Scientist: The target is a metal-binding protein from Cyanobacteriota: MAQHVLIVCEACGSDKKTPGDTPGKRLMRQLQVLHQQWPRRAELDLETTGCLCVCDRPCAIAFVGTHKPSFLFGDLSPETSAEDLLIAAELYLDKADGMVPAYDLPLPLRSRRIARIPAAP

The starting minibinder is: GIYTGDFEFEGINLRLIVDIDDNGNVELDLEADRPLSMKIQRKLIKIAAKIHREIKRLIRKLQ

Folding the sequences together gives this model.
Amino acid sequence: MAQHVLIVCEACGSDKKTPGDTPGKRLMRQLQVLHQQWPRRAELDLETTGCLCVCDRPCAIAFVGTHKPSFLFGDLSPETSAEDLLIAAELYLDKADGMVPAYDLPLPLRSRRIARIPAAP
Amino acid sequence: GIYTGDFEFEGINLRLIVDIDDNGNVELDLEADRPLSMKIQRKLIKIAAKIHREIKRLIRKLQ
């Protein structure tokens, strides 16, 4: 089991209007393709969750890691965010304390980090 | 501006720090009085998302 997880919300836009294909599911599919080709794939699990409670700002994801703070991001494009998310994932993996400075994030992600949740030291 | 509030969740005392910039962007930061398990972190991610949504709604009503 990997000690780090990228959690993708698949609930946004999942109501009866588009029951089989939501923005979150589209983002997850792109992440799965990139993840399978990624040399570090064993270091990061991909998970889905039904709701991260930011449904009016699709897409939303969270980084979670053992002994690291967790970070929630929102308002991510399902069409263009997957590559930047793996870049951010590498930064998160490489920081022993998990504290990635906002300036080091890819530009599209810098203004979209919405919460930090503390971790065990 | 920076705003703070304290609350308790499952026996853990938490401080919520809310940073609202001049453009209405909201970023939340939580501090805890003890180490958190990953199970608790996952619950707090959902709570933080709800708080962020409600703060954004309140800001929009004031504008």

All structures and binding effects discussed here are computed predictions, not measurements.

Is the binder mutant carrying Q41Y and K50F predicted to bind more tightly or more loosely than the start?

Colleague: Far more loosely, so the start remains the running best. Q41, on the binder's helix, hydrogen-bonds to the target's S70 side chain and K68 and P118 backbones. Tyrosine spreads along the target's I117 to P121 but loses the K68 bond, while binder M38 and L44 lose contacts with target V64 and I117. F50 meets target C53 as K50 does. The ring at 41 may crowd its neighbours, though neither mutation is isolated.

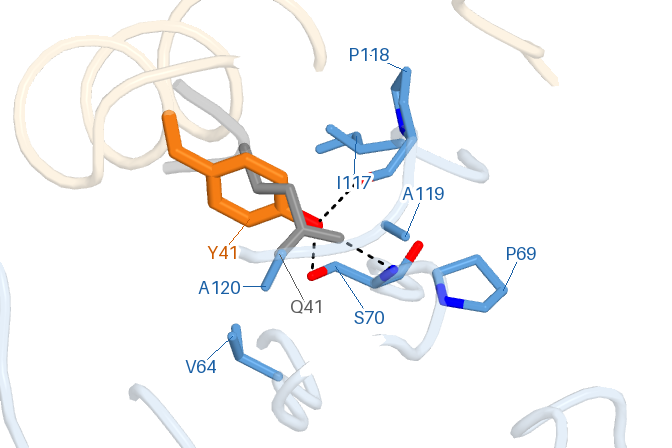
Q41Y beside target V64, S70 and I117 to A120, with the old side chain gray, the new one orange and target residues blue. In every panel, a dashed line is a polar contact in that particular model; the description keeps to bonds found in a majority of the models.

Scientist: Would N25R with E27L be a step backward?

Colleague: No, a predicted step forward, and the new running best. Both sit on the binder's third strand. L27 trades glutamate's salt bridge with target R113 for nonpolar contact with target I114, and R25 grazes target S111, where asparagine has no steady contact. Covering I114 may be worth more than the salt bridge, but the credit belongs to the pair.

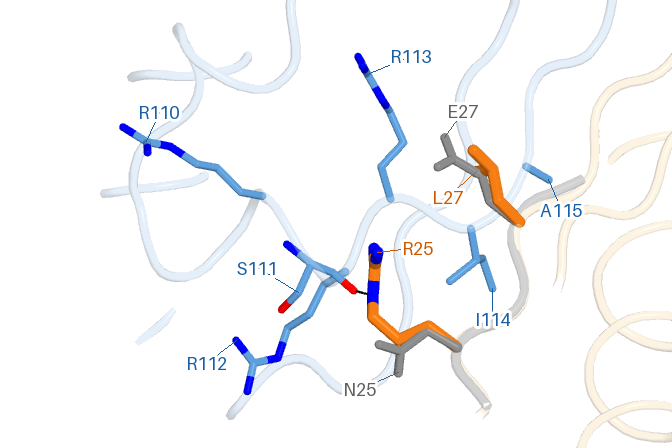
E27L and N25R beside target R110 to A115.

Scientist: Is I2T an upgrade over the running best?

Colleague: No, it's predicted to be a sideways move, and isn't kept. On the binder's first strand, neither isoleucine nor threonine makes steady contact with the target.

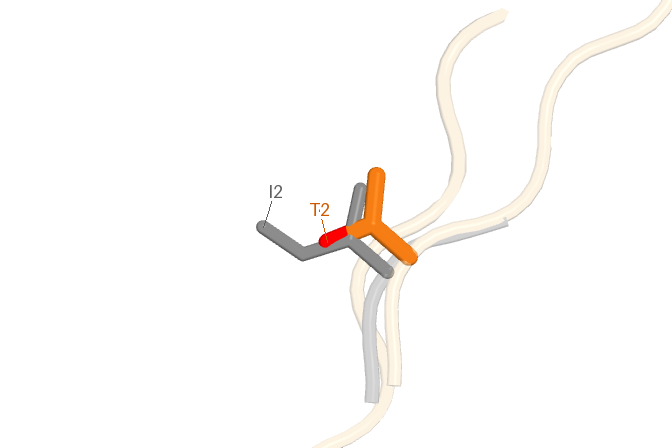
I2T, with no target residue close enough to draw.

Scientist: Is L44R tolerated without loss of affinity?

Colleague: No, predicted affinity falls sharply. The binder's helical L44 rests against target I117, and with arginine no reliable bound arrangement emerges. A polar group probably suits this hydrophobic contact poorly.

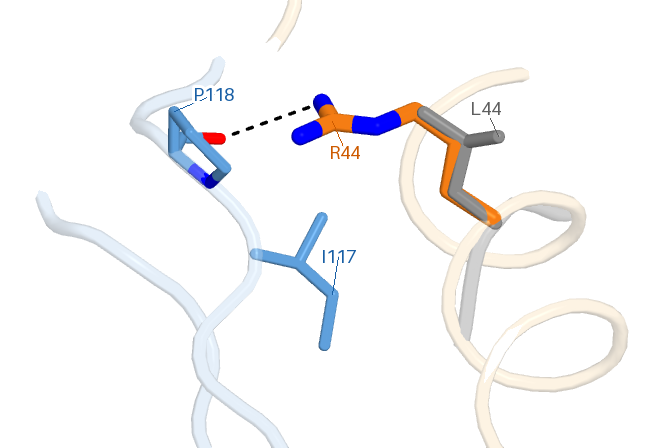
L44R near target I117 and P118.

Scientist: Does R53M improve recognition of the target?

Colleague: No, predicted recognition is about the same, so arginine stays. From the binder's helix, R53 skims the target loop at C53, V54, C55 and R57. Methionine settles more firmly against C53 and V54, yet that extra nonpolar contact brings no evident benefit.

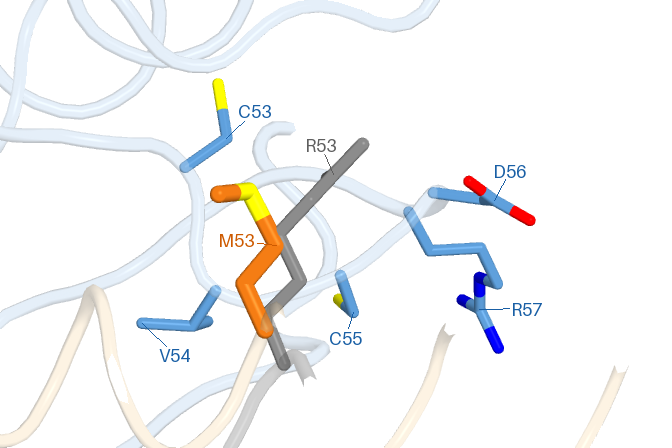
R53M beside target C53 to R57.

Scientist: With R25I, would the complex be more or less stable?

Colleague: Less stable, by the prediction. The light touch on target S111 disappears, although binder L27 and Q41 gain contacts with target A115 and A120. Arginine's reach or polarity may suit this edge of the interface, but so faint a contact is a thin explanation.

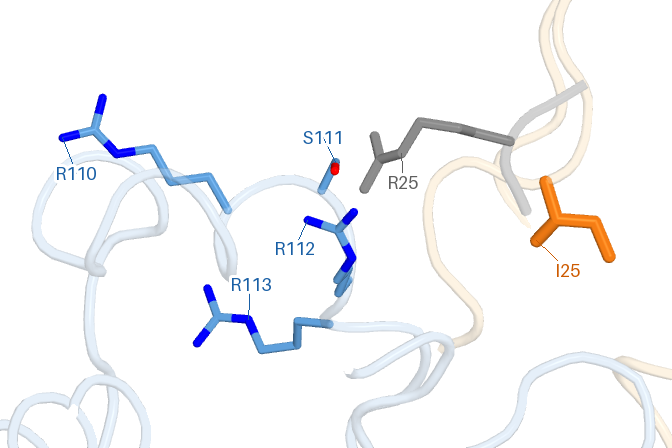
R25I near target R110 to R113.

Scientist: Does D19E with A32G give a tighter or a looser binder?

Colleague: A looser one is predicted. Position 19, on the binder's second strand, has no steady target contact either way, and position 32, on the third, only brushes target P118 before and after. The contacts don't explain the loss. Glycine might make the strand too flexible, but the two mutations aren't separated.

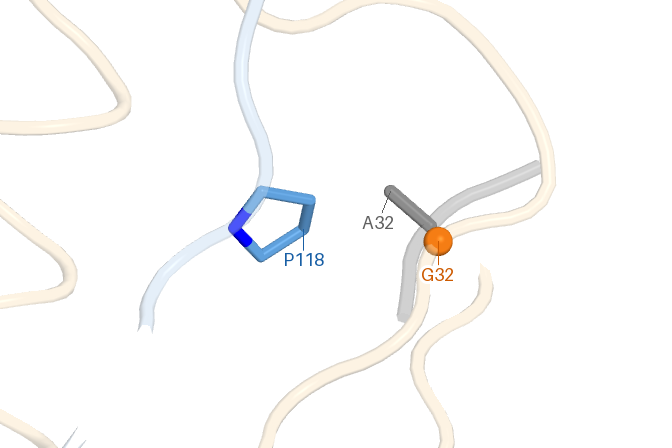
A32G near target P118.

Scientist: Would A49R set the binder back?

Colleague: Yes, predicted binding worsens. The small helical A49 lies just within reach of target L52 and L72, whereas arginine presses against target C53, A60 and L72. There is more contact, but it puts a bulky, charged group on a largely nonpolar patch, which is probably costly.

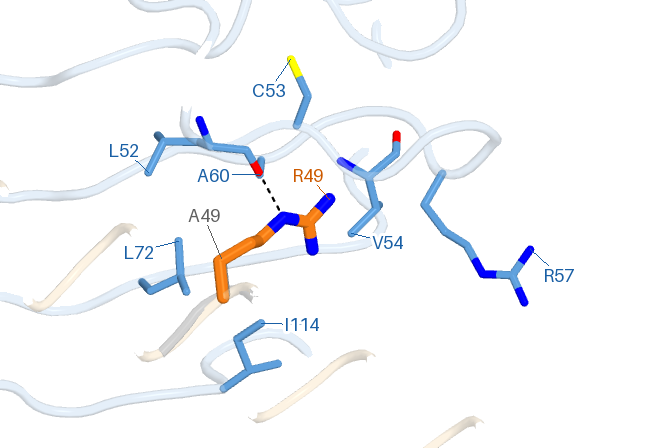
A49R among target L52, C53, A60 and L72.

Scientist: Is D29E with Q41M an upgrade?

Colleague: No, it's a large predicted downgrade. On the binder's third strand, E29 keeps aspartate's salt bridge to target R116. M41 lies against target S70 and I117 but makes none of glutamine's hydrogen bonds, and binder L36 comes away from target P118. The missing bonds are a plausible cause, though D29E may contribute.

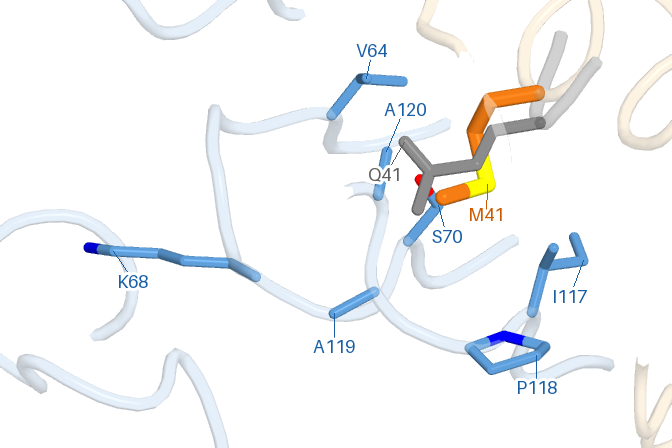
Q41M near target K68, S70, I117 and P118.

Scientist: Can the binder take L28F without losing affinity?

Colleague: No, the computed loss is large. L28 pairs the binder's third strand with a target strand through backbone hydrogen bonds to I114 and R116, and it also touches target A115. Phenylalanine keeps all of that, while binder K46 loses contact with target L52. This hardly explains so large a drop; perhaps the ring fits poorly and shifts the helix.

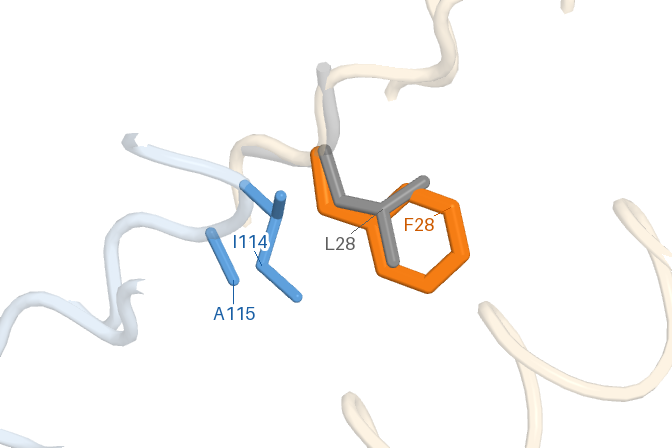
L28F beside target I114 and A115.

Scientist: Do V26A and L28V together improve recognition?

Colleague: No, recognition is predicted to worsen. Binder position 26, on the same strand, still just reaches target I114, and V28 retains the strand pairing and the contact with target A115. The contacts offer no explanation, but shrinking both side chains could leave the strand less well supported.

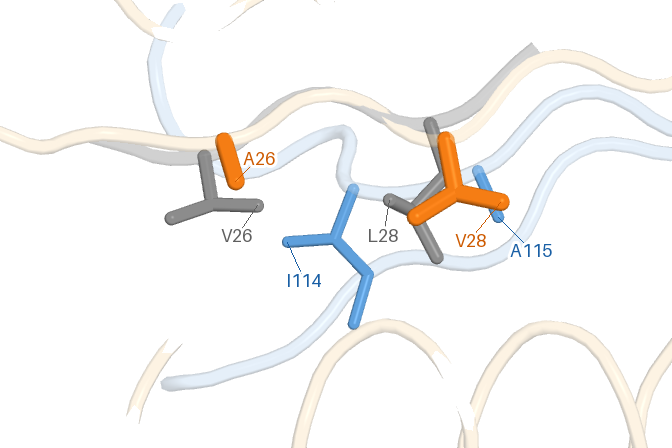
L28V and V26A beside target I114 and A115.

Scientist: If E31L and L44N went in, would the complex be more or less stable?

Colleague: Much less stable in the model, which finds no dependable placement for the binder. In the running best, E31 on the third strand only grazes target P118, while L44 covers target I117. A second polar replacement for L44 fits the idea that this spot needs a hydrophobic side chain, although E31L could share the blame.

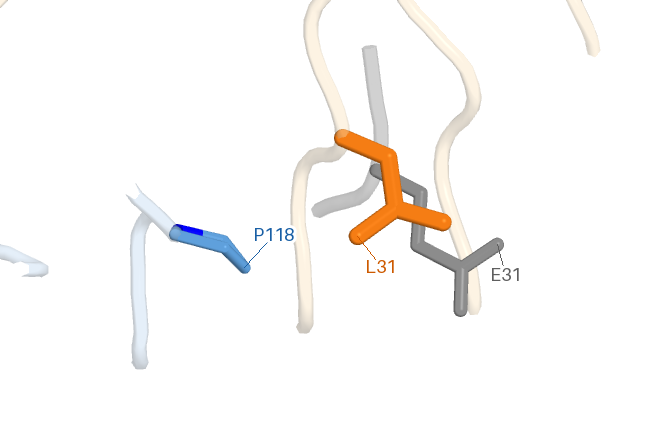
E31L near target P118.

Scientist: Relative to the running best, is H52W tighter or looser?

Colleague: Neither; predicted affinity is about equal, and histidine stays. Both rings reach from the binder's helix to target I114, and tryptophan also meets target D75. There seems to be room for a larger ring, but no reward for it.

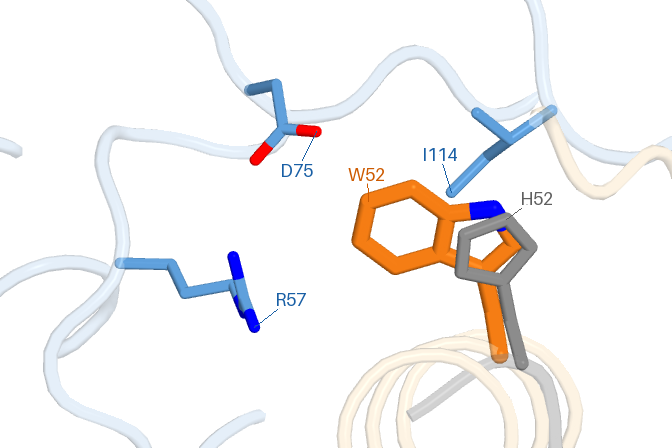
H52W near target R57, D75 and I114.

Scientist: Would Q41K be a step backward?

Colleague: Yes, it's expected to weaken binding. Lysine touches target V64 and hydrogen-bonds to the target's G65 and K68 backbones, but gives up glutamine's bonds to target S70 and P118 and its contact with I117. Binder I45 also leaves target S70. The new contacts apparently don't repay those losses.

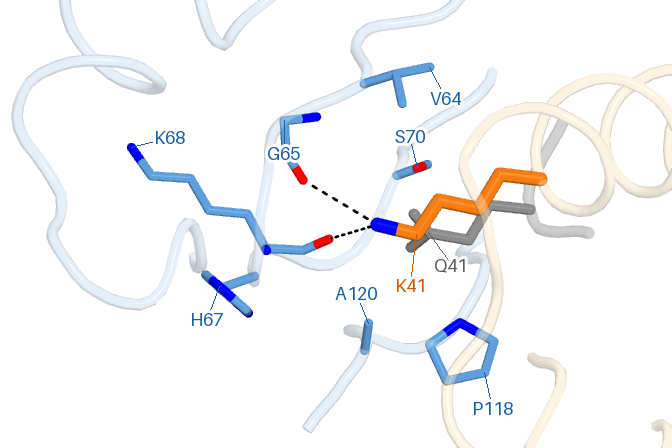
Q41K among target V64, G65, K68, S70 and P118.

Scientist: Is R42P with R53M an upgrade?

Colleague: No, a steep downgrade is predicted. Binder R42 forms a salt bridge with target E47 and leans on target I7. Proline does neither, and neighbouring Q41 loses its hold on target K68 and I117. M53 only skims target C53 here. Since R53M alone is about neutral, R42P is the likely cause, through the lost contacts, proline's tendency to disrupt a helix, or both.

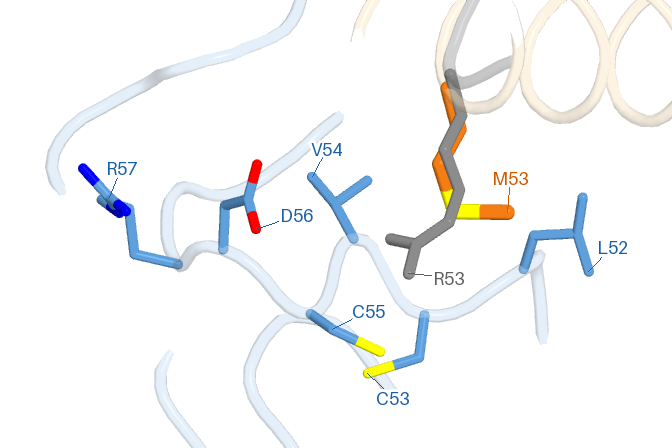
R53M beside target L52 to R57.

Scientist: Is Q41R tolerated without loss of affinity?

Colleague: Yes, and predicted affinity even improves, making this the new running best. Arginine gives up the bonds to target S70 and P118, but hydrogen-bonds to the backbone of the target's G65, T66 and K68 while lying against I117 and A119. Binder L36 also gains a backbone bond with target A119, and binder L30 meets target P118, though binder R42 leaves target I7.

Scientist: Why would arginine differ from lysine?

Colleague: Charge alone can't explain it. Arginine's broad guanidinium group can donate hydrogen bonds to several backbone carbonyls at once, and here its side chain keeps the contact with target I117 that lysine loses. That combination probably ties the target's loop and C-terminal stretch to the binder together.

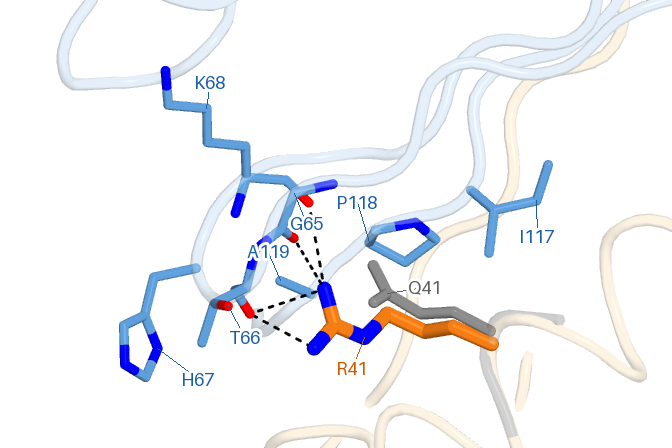
Q41R between target G65 to K68 and I117 to A119.

Scientist: Does adding D29E and A32G improve recognition?

Colleague: No, predicted recognition is far worse. E29 keeps the salt bridge to target R116, and G32 still brushes target P118 and P121. However, binder L30 loses a hydrogen bond to target R116, and binder R41 slips off target I117. The strand may sit less well, but either mutation could be responsible.

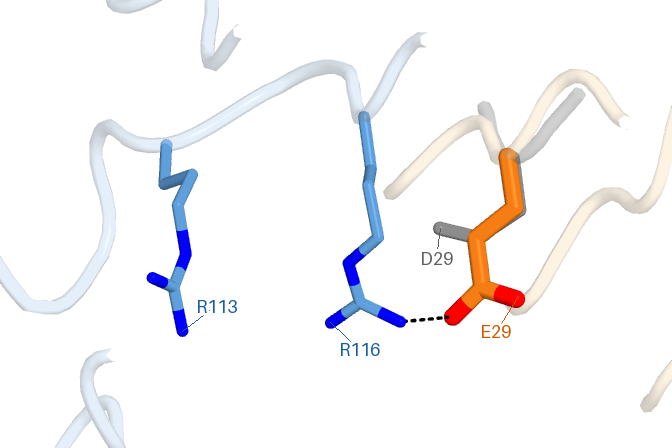
D29E near target R113 and R116.

Scientist: With R41A, would the complex be more or less stable?

Colleague: The prediction is far less stable. Alanine scarcely reaches target S70 and I117. The hydrogen bonds to the target's G65, T66 and K68 vanish, as does binder L36's backbone bond with target A119. This single mutation supports position 41 as an anchor that needs both length and hydrogen-bond donors.

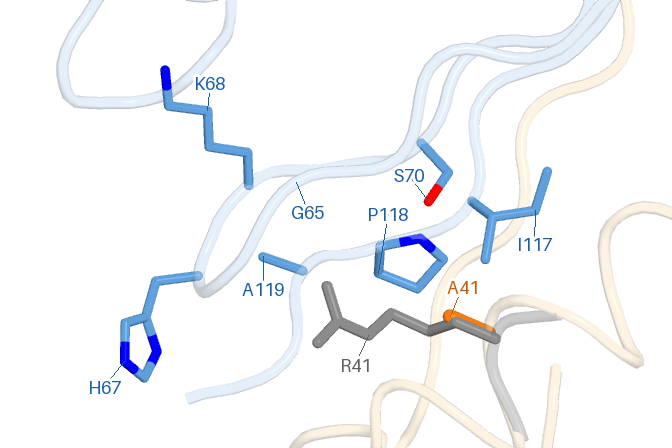
R41A near target G65, K68, S70 and I117 to A119.

Scientist: On the running best with R41, is D19E plus A32G tighter or looser?

Colleague: Much looser, as modelled. Binder position 19 still has no steady target contact, and position 32 keeps its faint ones. Elsewhere, binder L30 again loses a hydrogen bond to target R116, and binder R53 leaves target C55. Every mutant containing A32G fares worse, which casts suspicion on the glycine, but it never appears alone.

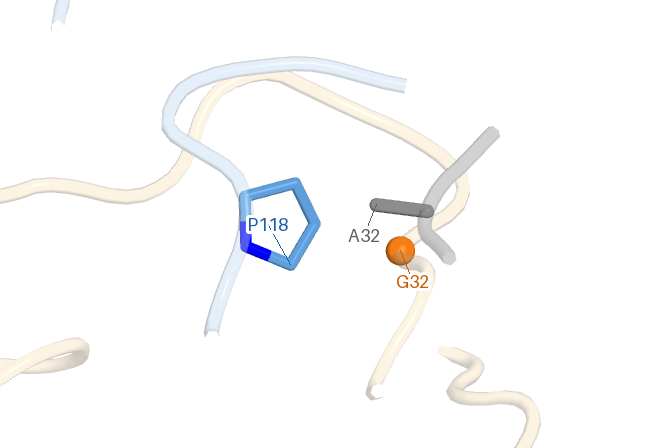
A32G beside target P118.

Scientist: Which design comes out best overall?

Colleague: The one carrying N25R, E27L and Q41R, which has a confidently modelled interface and is predicted to bind far better than the start: GIYTGDFEFEGINLRLIVDIDDNGRVLLDLEADRPLSMKIRRKLIKIAAKIHREIKRLIRKLQ

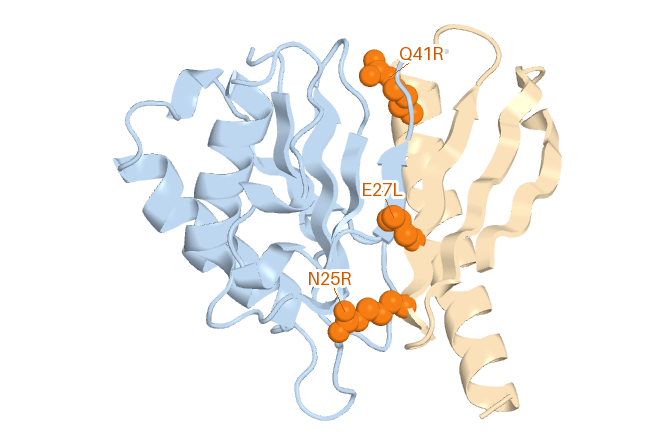
The whole final complex, with the target pale blue, the binder pale orange and side chains that differ from the start as orange spheres.

Scientist: What does this target want from a binder?

Colleague: The predictions favor a strand that pairs with the target's I114 to R116 through the backbone of binder L28 and L30. Leucine is preferred at 28, with D29 forming a salt bridge to target R116. R25 and L27 are favored as a pair, with L27 against target I114.

On the binder's helix, they favor arginine at 41, bonding to the target's G65, T66 and K68 backbone while touching I117 and A119. Around it, the best model has hydrophobic M38 against target V64, L44 and I45 against target I117, and R42 paired with target E47. Position 49 does better small, while the larger ring at 52 and methionine at 53 bring no predicted gain.

They argue against arginine at 44 or 49, phenylalanine at 28, isoleucine at 25, proline at 42, and alanine or lysine at 41. The evidence against glycine at 32, glutamate at 29, asparagine at 44, and tyrosine or methionine at 41 is less certain, because each comes with another mutation.